# A nanobody against the helical face of an LprI-like protein

The nanobody covered a helical surface on a lysozyme inhibitor LprI-like N-terminal domain-containing protein from Enterococcus columbae, where nonpolar side chains lay among charged and polar ones. All structures and binding changes described here were computed, and none was measured.

Target: MDLLQAADAEYQQWDQLLNQIYTSLMQLLPTDKAQQLKQEEINWINEKENKANAIYNQQNNGSLNRLEAMNSRISSTKERCYALIQQYM

Starting nanobody: QVQLQESGGGLVQAGGSLRLSCAVSGSISNIIAMDWYRQAPGKQRELVASLFRYTVTEYADSVKGRFTITRDNAKNTVYLQMNSLKPEDTAVYYCHAVVQKRGGGSLAKDYWGQGTQVTVSS

Computed backbone of the complex, before any changes:
């Protein structure tokens, strides 16, 4: 398994955990807080992708930029999982 | 290139049922939210039912217990089962989704269907 495949697999695992956290929160929170959290997730996704895209678009192109962008997604997603647990759980 | 297509609307007598479908097509990496809205003539568009990922987050008070939103992830389709329909449910029903496109930097954007008419006669 090459480095990009391994990074993608790790990202998918963190994203699955994040989805489980959101699912639990949506079932526990009042409707107004659940709707607020929905908007926060959408905003956070775009922040995460904007950060990763900036890394991907650096002049030294190639698979290293792709790997570094994926590692940014992994790091952002880990951080989001911990932040949600700390804030709501 | 992401498109939302509603189907299943029509004319039904009060007390009847309809099932609306909304298929999301295109090059999609993730669907974040799927919602149904409705708009009666001369009124503002109102939220009817909302899914966030796979969890129902809201039903309008006027439809609770009568309408059910569900998602078929394998088909990228959301459904609205409408039971015990009333004349006040008459409206154009719109599908709305927040979707991340494949290959487009994966930004989450909202998309709307063209709407499907539901008419409930007394």
């Amino acid at each position: 398994m090459d480095l990009l495949q391994a990074a993608d697999a790790e990202y998918q695992q963190w994203d699955q955990l994040l989805n489980q956290i959101y699912t639990s929160l949506m079932q526990l929170l009042p409707t107004d807080k659940a709707q607020q959290l929905k908007q926060e997730e959408i905003n956070w996704i775009n922040e995460k992708e904007n950060k990763a895209n900036a890394i991907y678009n650096q002049q030294n192109n190639g698979s290293l930029n792709r790997l570094e962008a994926m590692n940014s997604r992994i790091s952002s997603t880990k951080e989001r999982c911990y932040a949600l647990i700390q804030q709501y759980m | 290139q992401v498109q939302l297509q509603e189907s299943g609307g029509g004319l039904v007598q009060a007390g009847g049922s309809l099932r609306l479908s909304c298929a999301v097509s295109g090059s999609i990496s993730n669907i974040i939210a799927m919602d149904w809205y409705r708009q009666a003539p001369g009124k503002q568009r109102e939220l009817v039912a909302s899914l966030f990922r796979y969890t129902v987050t809201e039903y309008a008070d006027s439809v609770k217990g009568r309408f059910t939103i569900t998602r078929d992830n394998a088909k990228n389709t959301v459904y609205l089962q409408m039971n015990s329909l009333k004349p006040e449910d008459t409206a154009v029903y719109y599908c709305h989704a927040v979707v991340q496109k494949r290959g487009g930097g994966s930004l989450a954007k909202d998309y709307w269907g063209q709407g499907t008419q539901v008419t409930v006669s007394s």

Numbering runs sequentially along each chain, not by an antibody scheme. Mutations are always in the nanobody.

## CDR2 and the target's M26

T57Q replaced a CDR2 threonine that lay against the target's M26 and hydrogen-bonded to its Q35. Predicted affinity decreased sharply. The glutamine reached M26 and K38, but the Q35 bond was gone and the nanobody's F52 left M26, suggesting a poor fit for the longer side chain.

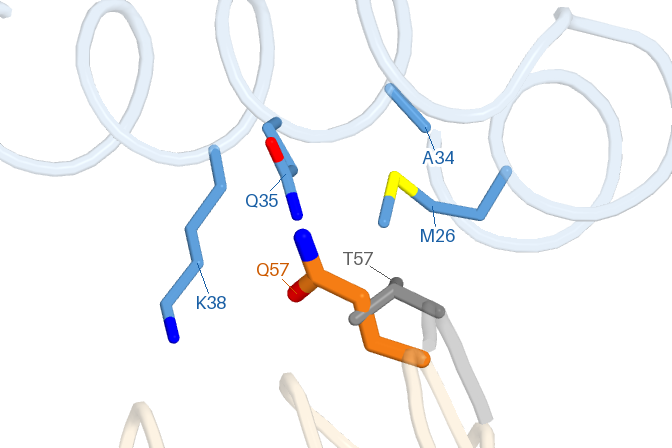
T57Q near the target's M26, Q35 and K38, with the old side chain gray, the new one orange and target residues blue. The close-ups each come from a single predicted structure, whose polar contacts are dashed; only those that persist from model to model count as bonds in the text.

Next door, E58I removed a glutamate that touched the target's T31 and hydrogen-bonded to Q35. Predicted affinity was essentially unchanged, and the starting design stayed. The isoleucine settled against M26, A34 and K38, but the nanobody's T55 and T57 lost their contacts, so gains and losses may have cancelled.

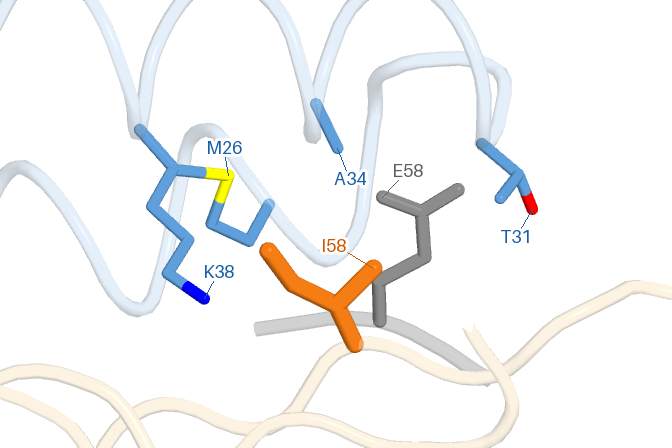
E58I among the target's M26, T31, A34 and K38.

A33G, S50G, F52Y and T57G came together. A33 had grazed the target's K38, S50 had hydrogen-bonded to it, F52 had nestled among Y22, M26, K38 and E41, and T57 had engaged M26 and Q35. The design underperformed badly in silico and could not be placed reliably. Three new glycines may have removed too much support, though no single mutation could be blamed.

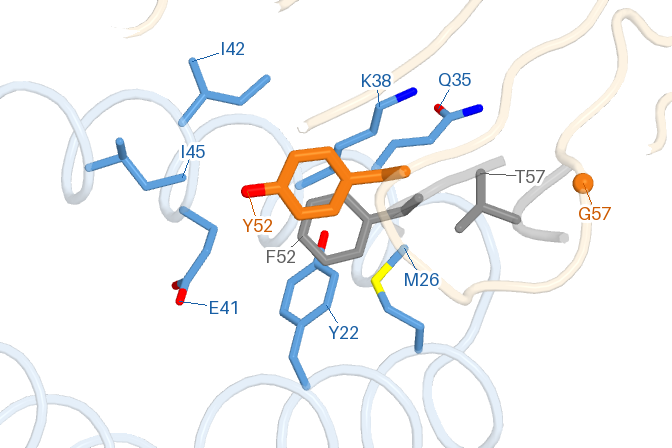
F52Y and T57G near the target's Y22, M26, Q35 and K38.

## The three loops along the K38–N53 stretch

In CDR3, Q100Y changed a residue that only brushed the target's I45 and E49. Predicted affinity fell steeply, and the binding mode became uncertain. Such slight contacts did not explain the loss.

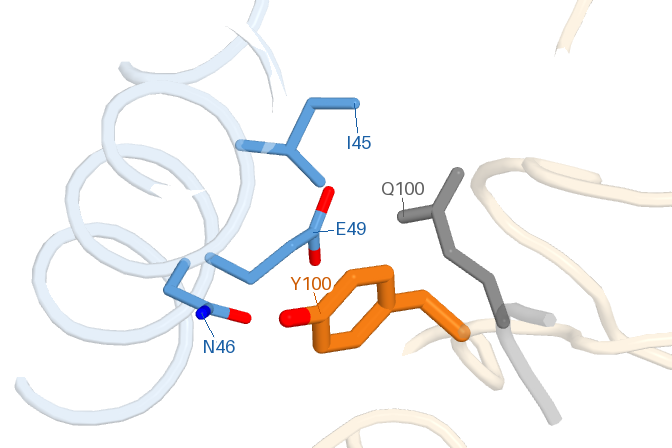
Q100Y beside the target's I45, N46 and E49.

The next design combined A33M, E58Q, G105S and L107I, at residues that had respectively met the target's K38, T31 and Q35, N53, and N46. It underperformed the starting design in silico. Q58 hydrogen-bonded to Q35 and K38, S105 bonded to N53, and I107 added contact with E49. However, the nanobody's D35 lost its salt bridge to K38, which may have outweighed those gains.

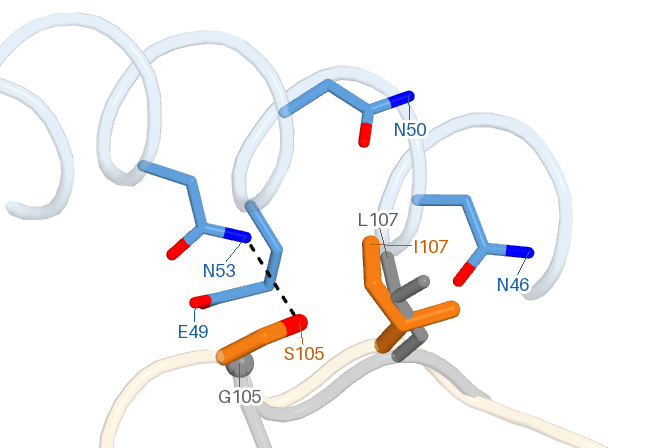
L107I and G105S along the target's N46, E49, N50 and N53.

A33T and V98Y enlarged the alanine near the target's K38 and a valine resting on its I42. Predicted affinity dropped a long way. The nanobody shifted, leaving T33 without a stable partner and Y98 only skimming I42 and N46. Both D35 and S50 lost their bonds to K38, a plausible cost of the shift.

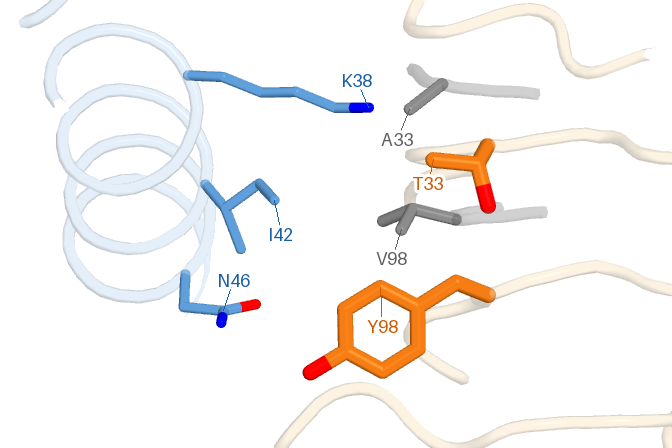
V98Y and A33T opposite the target's K38, I42 and N46.

F52D exchanged the ring lying among the target's Y22, M26, K38 and E41 for a short acid. This design greatly underperformed in silico, with no dependable pose. Aspartate probably gave up nonpolar packing while bringing a like charge close to E41.

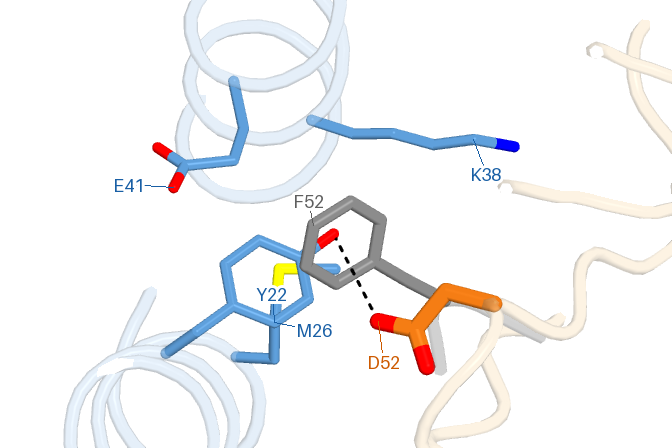
F52D amid the target's Y22, M26, K38 and E41.

D35L, T55F, S106R and L107Q altered the salt bridge to the target's K38 and contacts with M26, E49 and N46, respectively. The decrease in predicted affinity was large, and no convincing complex emerged. Leucine cannot pair with lysine's charge, making D35L one suspect among the four.

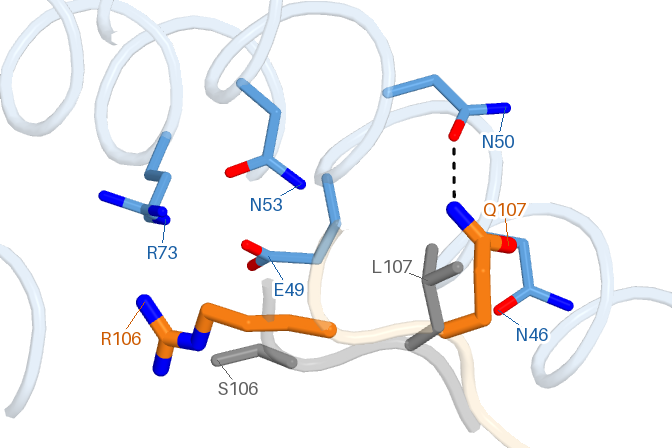
S106R and L107Q near the target's N46, E49, N50 and R73.

A33T, E58I and V98Y then returned alongside K109E. The first three replaced residues near the target's K38, T31 and Q35, and I42, while K109 had no lasting contact. The combination outperformed the starting design in silico and became the best design so far. T33 now pressed on K38, Y98 on I42, and I58 on M26, A34 and K38, while E109 remained unengaged. Since neither E58I nor the A33T and V98Y pair had helped separately, the mutations may have depended on one another, or K109E may have acted indirectly.

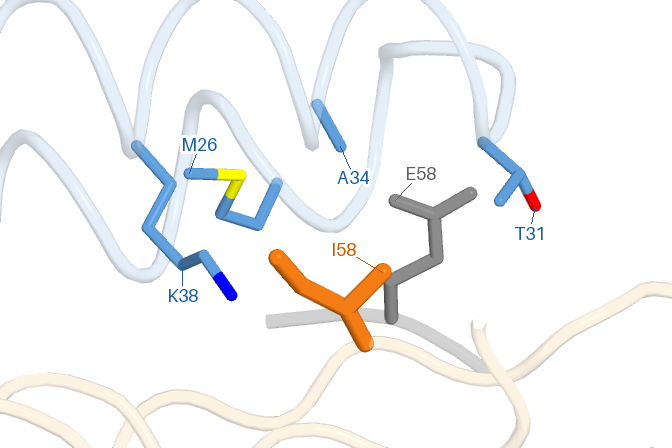
E58I beside the target's M26, T31, A34 and K38, with the earlier nanobody overlaid on the new pose.

## The far end of CDR2

I58E restored the original glutamate where isoleucine now lay against the target's M26, A34 and K38. Predicted affinity plunged, and the pose became unreliable. In this background, the nonpolar contact appeared necessary, although the same exchange had made little difference in the starting design.

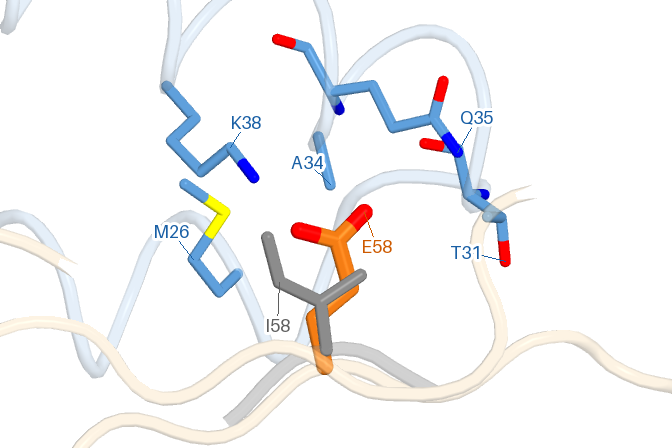
I58E overlaid on the earlier pose, near the target's M26, A34 and K38.

I58K put the opposite charge at that patch, while L107D replaced the leucine on the target's N46. The pair fell far short of the best design so far in silico, without a clear binding mode. Lysine may have suited the patch no better than glutamate, though L107D could also have contributed.

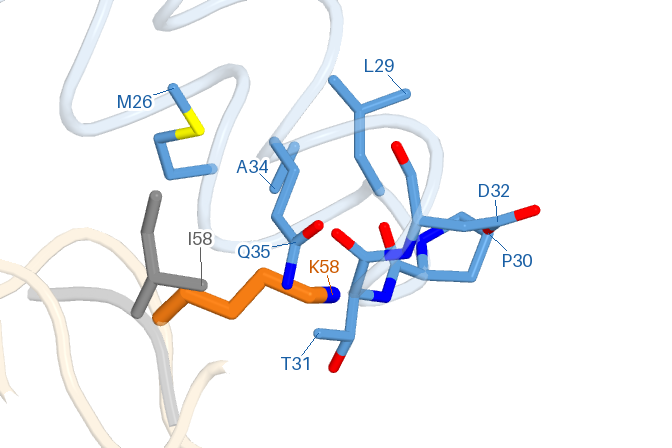
I58K overlaid on the earlier pose, near the target's M26, T31 and A34.

V56P changed a valine that touched the target's Y22, T23 and M26. Predicted affinity increased greatly, making this the best design so far. The backbone at P56 hydrogen-bonded to Q27, F52 traded M26 for N19 and T23, and S50 went from bonding with K38 to packing against it. Proline restricts the backbone and may have held CDR2 in a shape better matched to the helix.

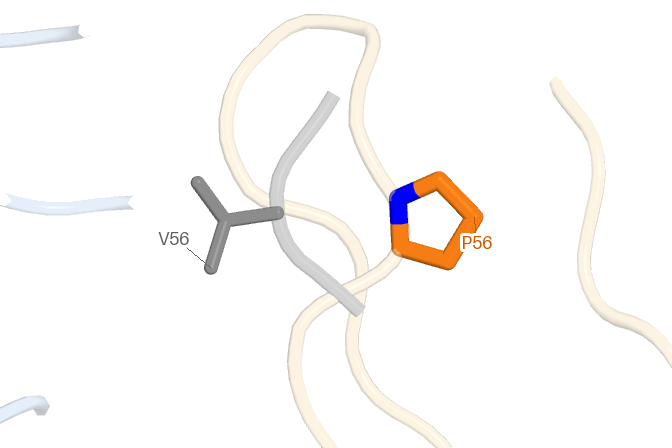
V56P, with the earlier nanobody overlaid on the new pose.

I58N, Y98L, G105Y and L107S followed. I58 had contacted the target's M26, A34, Q35 and K38, Y98 had covered I42, G105 had made a backbone bond to N53, and L107 had rested on N46. The design underperformed severely in silico and could not be positioned with confidence. Another polar residue at 58 fitted the earlier losses, but its effect was not isolated.

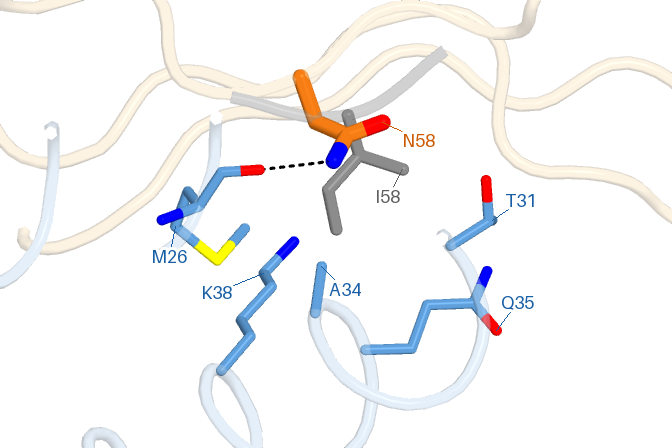
I58N facing the target's M26, A34, Q35 and K38.

Y59Q replaced a tyrosine that scarcely reached the target's T31. A large decrease in predicted affinity followed, with no trustworthy pose. The contacts offered little explanation, though the ring may have supported the nanobody's own structure.

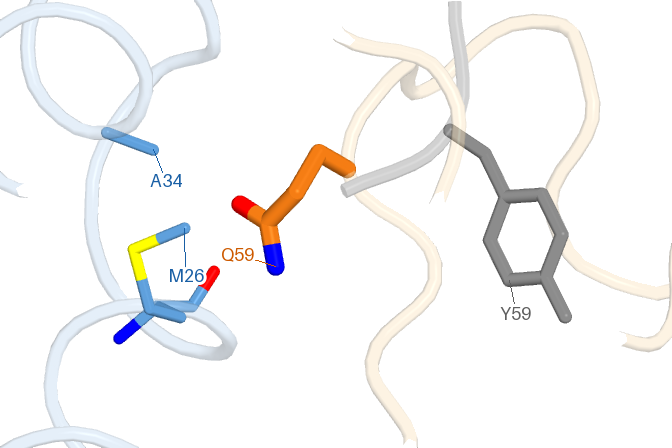
Y59Q with the target's M26 and A34.

## CDR3 and the rim of the site

G105Y and A108P changed two residues whose backbones hydrogen-bonded to the target's N53 and N46, respectively. Predicted affinity decreased. Y105 kept the N53 bond and reached the target's Y56, while P108 lay against E49 without the N46 bond. Proline has no backbone NH to donate, which may have mattered here, and the nanobody's T33 also lost contact with K38.

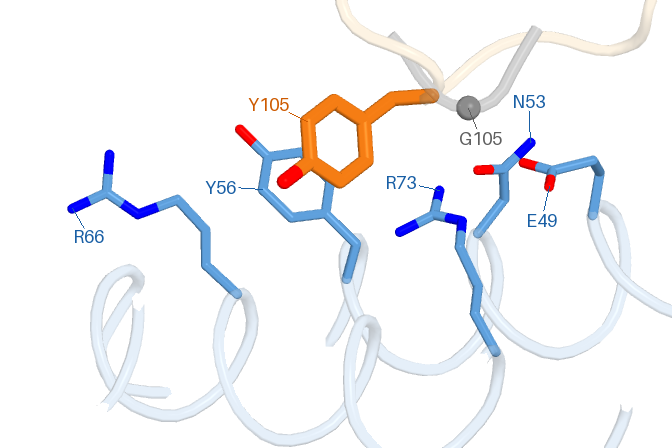
G105Y near the target's E49, N53 and Y56.

R53H and S106N altered an arginine that formed a salt bridge with the target's D15 and touched N19, and a serine that grazed E49. Together they outperformed the best design so far in silico and were kept. H53 only brushed N19, whereas N106 both packed against E49 and hydrogen-bonded to it. The longer amide plausibly reached the carboxylate better, though the two mutations were never separated.

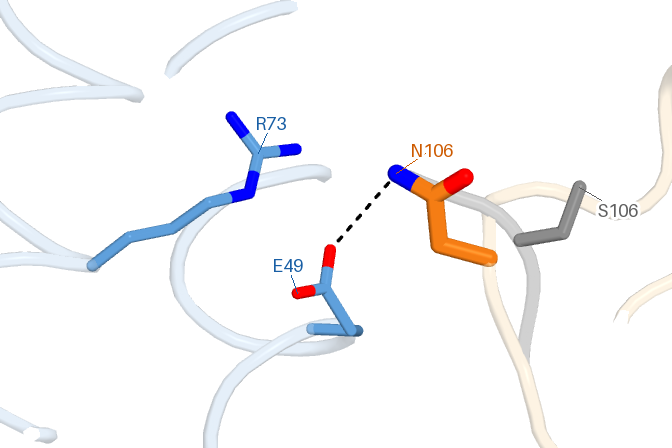
S106N beside the target's E49 and R73.

D35T, T57Q, Y59Q and A108L changed residues that had met the target's K38, M26, T31 and N46, respectively. Predicted affinity declined drastically, and no reliable complex formed. T57Q and Y59Q had each been costly alone, and threonine could not maintain the salt bridge, so several causes were likely.

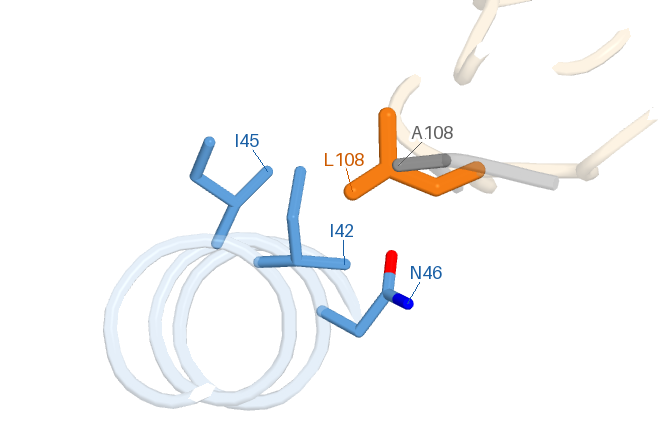
A108L overlaid on the earlier pose, near the target's I42, I45 and N46.

## The interface as a whole

The best design overall carried A33T, R53H, V56P, E58I, V98Y, S106N and K109E. It far outperformed the starting design in silico, with a confidently predicted interface.

Final nanobody: QVQLQESGGGLVQAGGSLRLSCAVSGSISNIITMDWYRQAPGKQRELVASLFHYTPTIYADSVKGRFTITRDNAKNTVYLQMNSLKPEDTAVYYCHAYVQKRGGGNLAEDYWGQGTQVTVSS

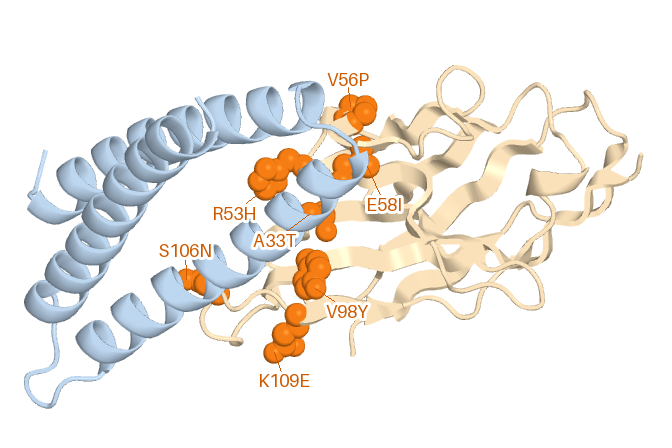
The final complex, with the target pale blue, the nanobody pale orange and mutated side chains as orange spheres.

The predictions favored nonpolar packing on the target's first helical patch: an aromatic F52 against N19, Y22 and T23, a compact T57 on M26, and I58 across M26, A34, Q35 and K38. Proline at 56, with its backbone bonded to Q27, gave the clearest single gain. The target's K38 was best served by the acidic D35, with the small T33 and S50 packed alongside.

Farther along, the favored design placed I32 on the target's I45 and L107 on N46, with hydrogen bonds from N106 to E49 and from the backbones of G105 and A108 to N53 and N46. Y98 covered I42 and bonded to Q39, but seemed to need I58 in place.

The predictions argued against an acid at 52, glutamine at 57, charged or polar residues at 58 in the later designs, and probably any loss of the D35 salt bridge. They also favored keeping Y59 and Q100, whose replacement was costly even though they hardly touched the target.